The target is a bacterial transcriptional regulator of the BlaI/MecI/CopY family.

Target sequence: MTDPKPTDAELQLLRILWSIGPNTVREVHRHLEALRGTDVAYTTVLKLLQVMHDKGLVARDTSERSHVYAPTFAEDQVTGALVDDLVRKAFDGSASRLVMRALSDRPADPDEIAEIRALLDRLEER

Starting antibody Fv, numbered sequentially along each chain: VH: EVTLKESGPALVKPTQTLTLTCTFSGFSFSTYRYSIGWIRQPPGKALEWLANIFGYGSERYNPSLKNRLTISKDTSKNQVVLTMTNMDPVDTATYYCARLRGPGFDVWGQGTMVTVSS VL: DIQMTQSPSSLSASVGDRVTITCLASEDIFAFLAWYQQKPGKAPKLLIYAASSLQSGVPSRFSGSGSGTDYTLTISSLQPEDFATYYCQQYALNTITFGGGTKVEIK

A model of the two together, with the target as the first chain:
């Protein structure tokens, strides 16, 4: 099994599934249209989910009339793989450079800063 | 720090409408990641899910209670509101709001006890 | 609706015991299952999400396993602070269902 490497469109559908739970194409489509505020062709979502199933990014349960799709990887697994890939390709293997770059692009609100500080405290304890 | 706090009446008479407010802070509600839900627990009994709302407005309801429930949000005030109609003594419970991230409610309010009696 | 059958409804155990609690779903929930601990007068606390992932700050003696319809919470060595009620919870097909709970009491 290779590391999960979804396309941007596939990642968007995974993010929907992680948020709303395992669901039918109709529900994923409805949710995507609500998020984008625009029409999206039902068949586009159906084809993407079928491709994602073929790639092992989603599981499919065909026991019901409307097929149910579920992500095969946890969100942290996929985002971790994406971060690892970016660190390798663009930051010379340095996670710290990636973190510094991400924080430099925009000011973080106080709550976000507190979360980052709490994470750093936990890492120091390991 | 992520916090949620329930507010509303402690005592409601049968047939009245209950309105509960969840005030939250410490996270962005407008993302894909989160929804806020309401769960109740009658004294000494199991947890029962009532409803959830996503930051972009999609709503989910317990099918057995759907006709009595409305969930709404006011993101400018960091609030989620639950309305439950036609209250009955069997609805006496502690009502919690909680943040759902994926398959689990990772942050809960302290809960508010609502008694329904004459 | 997906029904969650949690067993046992109660159990008695001693400090140091291995405790196992099960939840059966009426249909596949794709590991969209969480476990909670609740102490009297307190809100539930998330222990395990996605069937087997340990929530931050939860001791490693707690573990979750299972797939499909069958899920298990295990406490490898029960501690005095673990006497509580435990709930499972599923989230699939736009519904959320809690199990009936398991009260773990001191023997």
């Amino acid at each position: 099994m290779t590391d999960p490497k979804p396309t941007d469109a596939e990642l968007q559908l995974l993010r929907i599934l992680w948020s709303i739970g395992p669901n039918t194409v109709r529900e994923v489509h409805r949710h995507l249209e609500a998020l984008r505020g625009t029409d999206v062709a039902y068949t586009t979502v159906l084809k993407l989910l079928q491709v994602m199933h073929d790639k092992g990014l989603v599981a499919r349960d065909t026991s019901e009339r409307s097929h149910v799709y579920a992500p095969t990887f946890a969100e942290d697994q996929v985002t971790g793989a994406l971060v690892d890939d970016l660190v390798r390709k663009a930051f010379d293997g340095s996670a710290s450079r990636l973190v510094m770059r991400a924080l430099s692009d925009r000011p973080a609100d106080p709550d976000e800063i507190a979360e980052i500080r709490a994470l750093l405290d936990r890492l120091e304890e390991r | 720090e992520v916090t949620l706090k329930e507010s509303g009446p402690a005592l409601v008479k049968p047939t009245q409408t209950l309105t509960l407010t969840c005030t939250f802070s410490g996270f962005s509600f407008s993302t894909y990641r989160y929804s806020i839900g309401w769960i109740r627990q009658p004294p000494g009994k199991a947890l029962e899910w009532l409803a959830n709302i996503f930051g972009y407005g999609s709503e989910r309801y317990n099918p057995s209670l759907k006709n009595r429930l409305t969930i709404s949000k006011d993101t400018s005030k960091n609030q989620v509101v639950l309305t439950m109609t036609n209250m009955d003594p069997v609805d006496t419970a502690t009502y919690y709001c909680a943040r759902l991230r994926g398959p689990g409610f990772d942050v809960w309010g302290q809960g508010t006890m609502v008694t329904v009696s004459s | 609706d997906i029904q969650m059958t949690q067993s046992p409804s109660s159990l008695s155990a001693s400090v140091g015991d291995r405790v196992t609690i099960t939840c059966l779903a009426s249909e596949d929930i794709f590991a969209f299952l969480a476990w909670y601990q609740q102490k009297p007068g307190k809100a539930p606390k998330l222990l395990i999400y996605a069937a087997s992932s340990l929530q931050s700050g939860v001791p490693s003696r707690f573990s979750g396993s299972g797939s499909g319809t069958d899920y298990t919470l295990t406490i490898s060595s029960l501690q005095p602070e673990d006497f509580a009620t435990y709930y499972c919870q599923q989230y699939a097909l736009n519904t959320i269902t809690f199990g009936g709970g398991t009260k773990v009491e001191i023997k």

Every structure and effect on binding described here is a computer prediction, not a measurement.

The first variant, VL Tyr91 to Leu, is predicted to be beneficial and becomes the incumbent, the design to beat. In CDR-L3, the tyrosine hydrogen bonds to the backbone of target Ser19 and Ile20 and rests against Ile20. Leucine gives up those bonds and lies against Ile20 and Gly21, while VH Tyr32 loses a backbone hydrogen bond to target Ser19. A smaller, nonpolar side chain seems to suit this spot well enough to outweigh the losses.

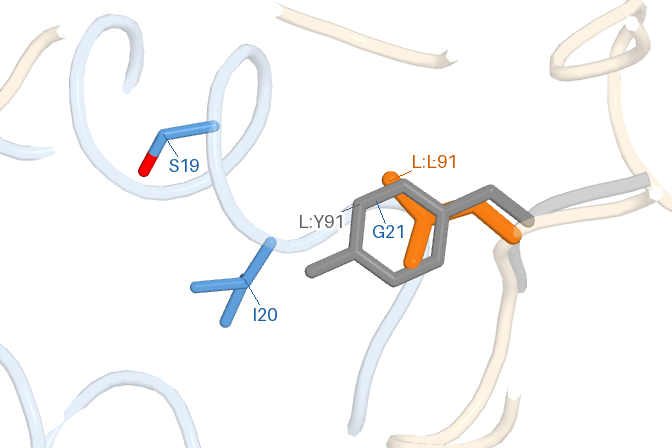
VL Tyr91 (gray) to Leu (orange), with target Ser19, Ile20 and Gly21 in blue. In every panel, a dashed line is a polar contact in that particular model; the text goes by what most predictions agree on, which may be fewer bonds.

With VL Phe32 to Ala, computed binding goes down sharply. The CDR-L1 ring covers target Trp18, Gly21, Pro22 and Pro71, whereas the alanine variant has no reliably predicted position on the target. Aromatic rings stack well on prolines, and a methyl group probably leaves too much of this patch bare.

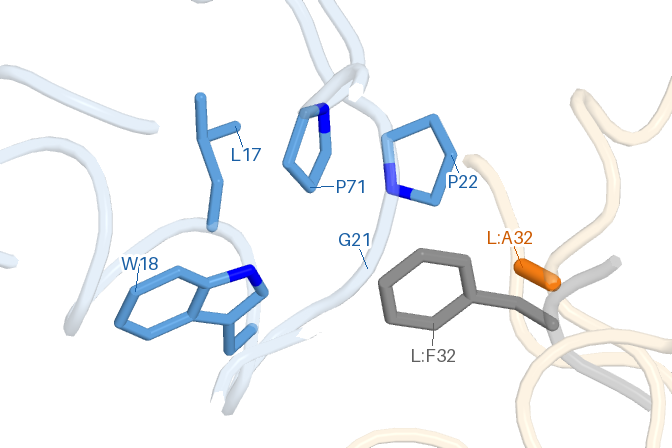
VL Phe32 to Ala, beside target Trp18, Gly21, Pro22 and Pro71.

VH Phe54 to Ser, in CDR-H2, is predicted to be strongly deleterious. Phenylalanine sits against target Ser19, Ile20 and His31; with serine, the arrangement of the complex becomes uncertain. The likely cause is the loss of a broad hydrophobic surface.

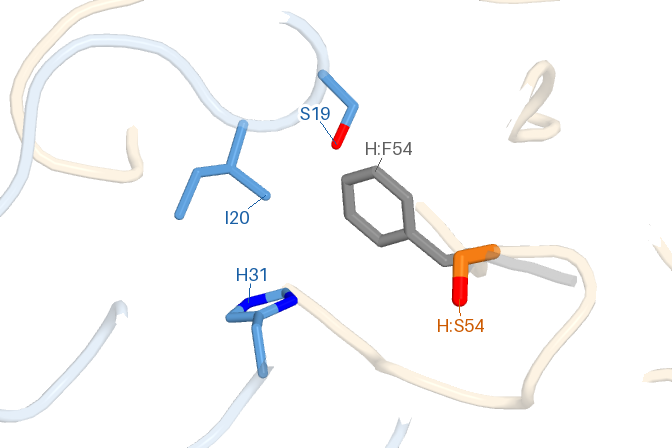
VH Phe54 to Ser, overlaid on the incumbent's pose, with target Ser19, Ile20 and His31.

Changing VL Leu91 to Ile is predicted to be neutral, so leucine stays. Isoleucine still meets target Ile20 but no longer Gly21, suggesting that the glycine contact is dispensable here.

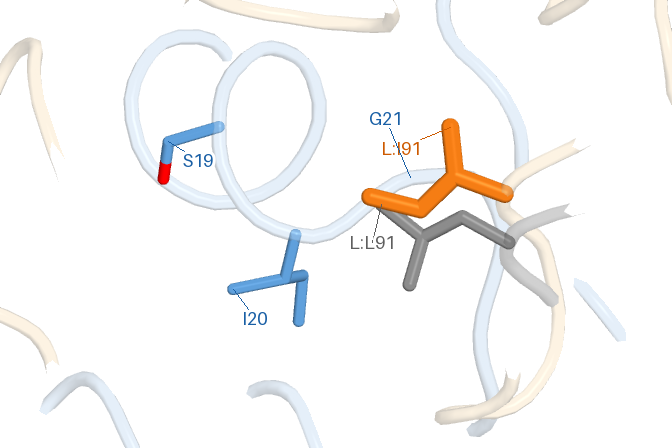
VL Leu91 to Ile, near target Ser19, Ile20 and Gly21.

VL Phe32 to His is computed to be unfavorable. Histidine holds on to target Pro22 and Pro71 but loses Trp18 and Gly21. Its smaller, more polar ring appears to do part of phenylalanine's job, which fits a milder penalty than alanine's.

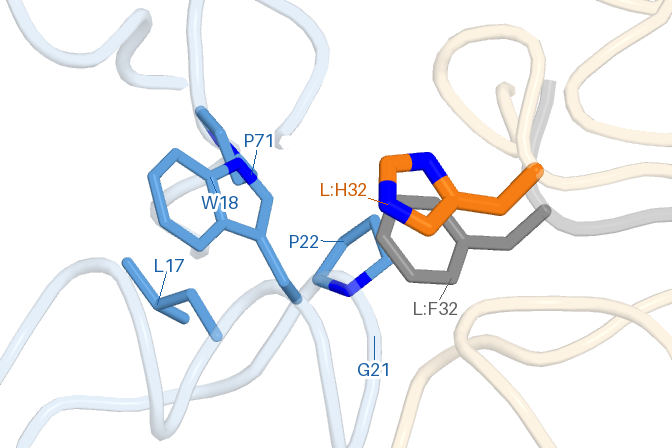
VL Phe32 to His, with target Trp18, Gly21, Pro22 and Pro71.

Mutating VL Leu91 to Lys sends computed binding down. Lysine touches target Ile20 and restores tyrosine's hydrogen bonds to the Ser19 and Ile20 backbone. VH Tyr32 also regains its bond to target Ser19, while VL Phe32 loses contact with target Trp18. The bonds may not repay the cost of taking a charged group out of water.

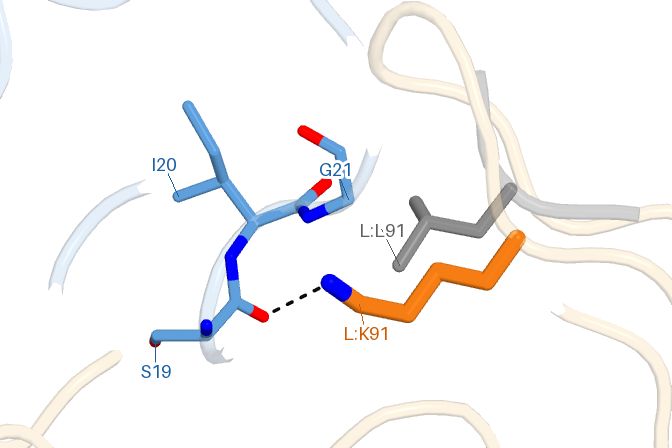
VL Leu91 to Lys, alongside target Ser19, Ile20 and Gly21.

In CDR-H1, VH Tyr32 to Arg is computed to be highly unfavorable. The incumbent's tyrosine leans on target Arg15 and Leu35 and hydrogen bonds to Glu75. Arginine yields no trustworthy model of the complex. Although it might pair with the glutamate, a positive charge is plausibly a poor neighbor for Arg15 and the nonpolar Leu35.

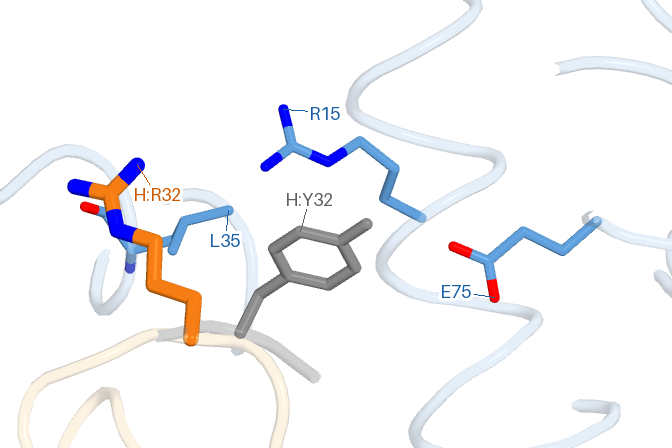
VH Tyr32 to Arg, overlaid on the incumbent's pose, with target Arg15, Leu35 and Glu75.

VL Leu91 to Pro leaves computed binding about level, and the incumbent stands. Proline only grazes target Ile20 and Gly21. Elsewhere, VH Ser58 picks up target His31, and VH Arg60 is no longer near the like-charged target Arg30. These shifts may offset the thinner packing, or position 91 may simply need to be compact and nonpolar.

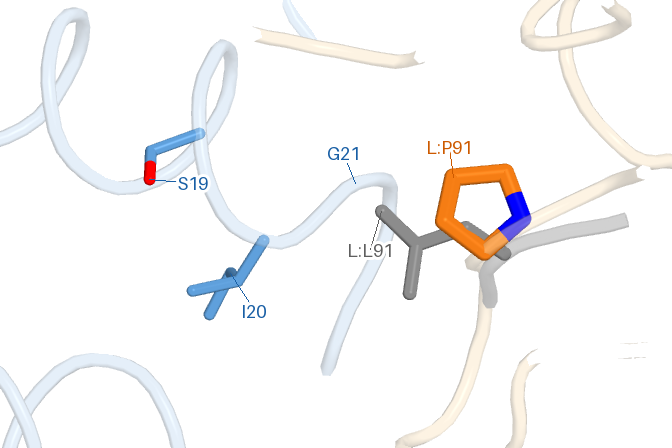
VL Leu91 to Pro, next to target Ser19, Ile20 and Gly21.

The CDR-L3 mutation VL Asn94 to Arg is predicted to be severely deleterious. Asparagine hydrogen bonds to target Asn23 and Glu27 and nestles against the latter. Despite that nearby negative charge, the arginine variant cannot be placed with confidence. Its long side chain probably overshoots a site that fits a short amide.

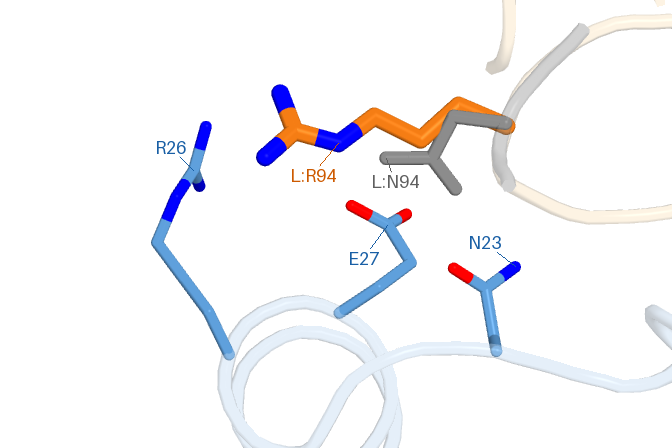
VL Asn94 to Arg, overlaid on the incumbent's pose, with target Asn23, Arg26 and Glu27.

With VH Tyr32 to Val, computed binding goes up, and the mutation joins VL Leu91 in the incumbent. Valine forfeits the hydrogen bond to target Glu75 but keeps Arg15 and Leu35, adds packing against Ile16, and recovers the backbone hydrogen bond to Ser19. A short, branched hydrophobe may let the loop settle more snugly against this helix.

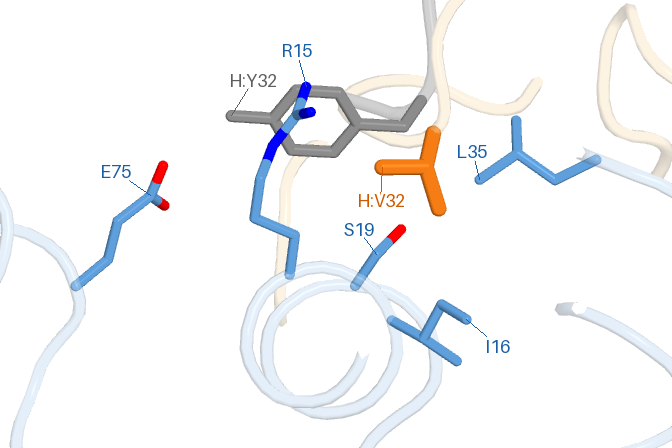
VH Tyr32 to Val, among target Arg15, Ile16, Ser19, Leu35 and Glu75.

VL Ala92 to Glu, in CDR-L3, is computed to be unfavorable. Both residues touch target Pro22; meanwhile VL Leu93 gains target Asn23 and VH Val32 loses target Leu35. The contacts give no clear explanation, though a carboxylate may be poorly accommodated beside the nonpolar proline.

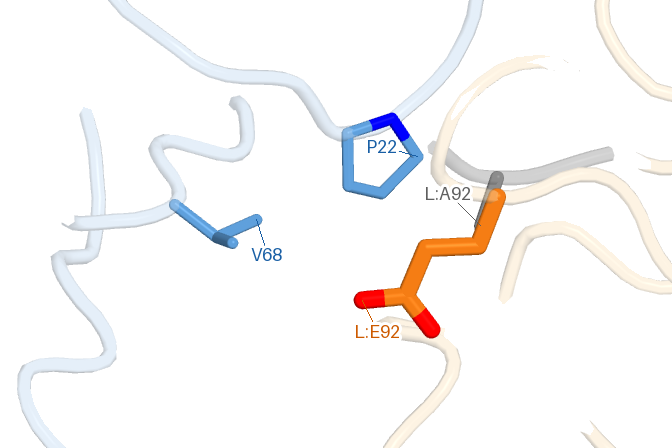
VL Ala92 to Glu, with target Pro22 and Val68.

Next door, VL Leu93 to Ile is predicted to be neutral and is not kept. Either isomer contacts target Val68 and forms a main-chain hydrogen bond with the backbone of Pro22, a bond that needs no particular side chain. VH Phe54 loses touch with target Ser19 at no evident cost.

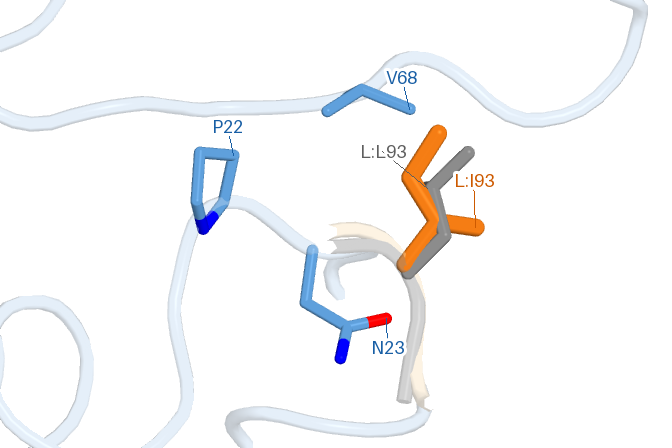
VL Leu93 to Ile, near target Pro22, Asn23 and Val68.

VH Ser58 to Ile is predicted to be beneficial, making this variant the incumbent. The CDR-H2 serine hardly reaches target Arg30, His31 and Ala34, whereas isoleucine packs against them all. VH Tyr56 also gains packing against target His31, and VH Phe54 loses target Ser19. The larger hydrophobic side chain likely fills spare room along the helix face.

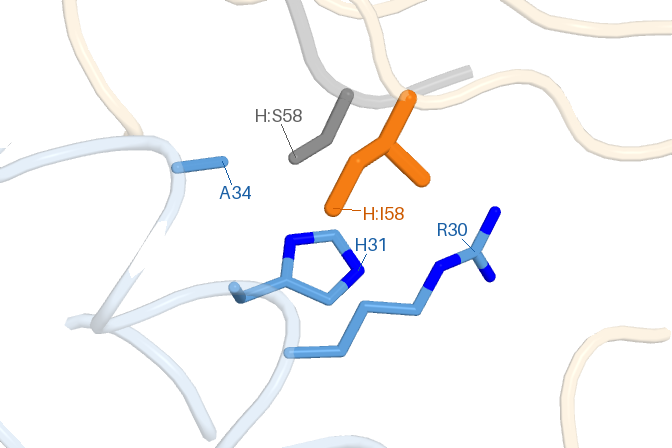
VH Ser58 to Ile, facing target Arg30, His31 and Ala34.

For VL Leu93 to Phe, computed binding is essentially unchanged, and leucine remains. The variant preserves the backbone bond to target Pro22 and the contact with Val68, and adds packing against Pro22. Extra bulk apparently buys little here.

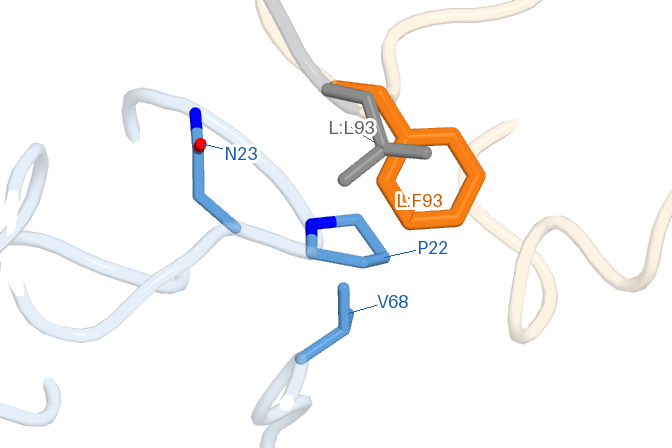
VL Leu93 to Phe, beside target Pro22, Asn23 and Val68.

The best design overall combines VL Tyr91 to Leu, VH Tyr32 to Val and VH Ser58 to Ile. Its computed binding is far better than the start's, and its interface is confidently modelled.

Final sequence: VH: EVTLKESGPALVKPTQTLTLTCTFSGFSFSTVRYSIGWIRQPPGKALEWLANIFGYGIERYNPSLKNRLTISKDTSKNQVVLTMTNMDPVDTATYYCARLRGPGFDVWGQGTMVTVSS VL: DIQMTQSPSSLSASVGDRVTITCLASEDIFAFLAWYQQKPGKAPKLLIYAASSLQSGVPSRFSGSGSGTDYTLTISSLQPEDFATYYCQQLALNTITFGGGTKVEIK

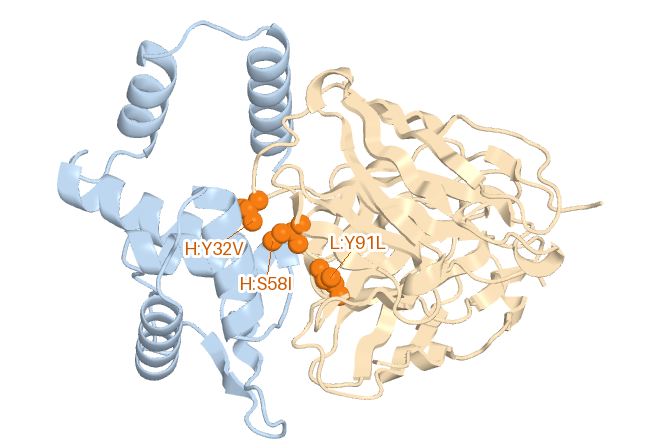
The whole final complex, with the target pale blue, the binder pale orange and the mutated side chains as orange spheres.

Against this target, the predictions favor aromatic anchors at VL 32, over target Pro22 and Pro71, and at VH 54, against target Ile20 and His31. Around them, aliphatic side chains do well: valine at VH 32, isoleucine at VH 58, and leucine, isoleucine or proline at VL 91. VL 93 bonds through its backbone and accepts leucine, isoleucine or phenylalanine.

On the polar side, the models favor a short amide at VL 94, by target Asn23 and Glu27. The best design also retains salt bridges from VH Arg33 to target Glu75 and VH Arg60 to target Glu27, though no variant tests them. The predictions argue against shrinking the anchors or making them polar, against tyrosine at VL 91 or VH 32, and against the charges tried: lysine at VL 91, glutamate at VL 92, and arginine at VL 94 or VH 32.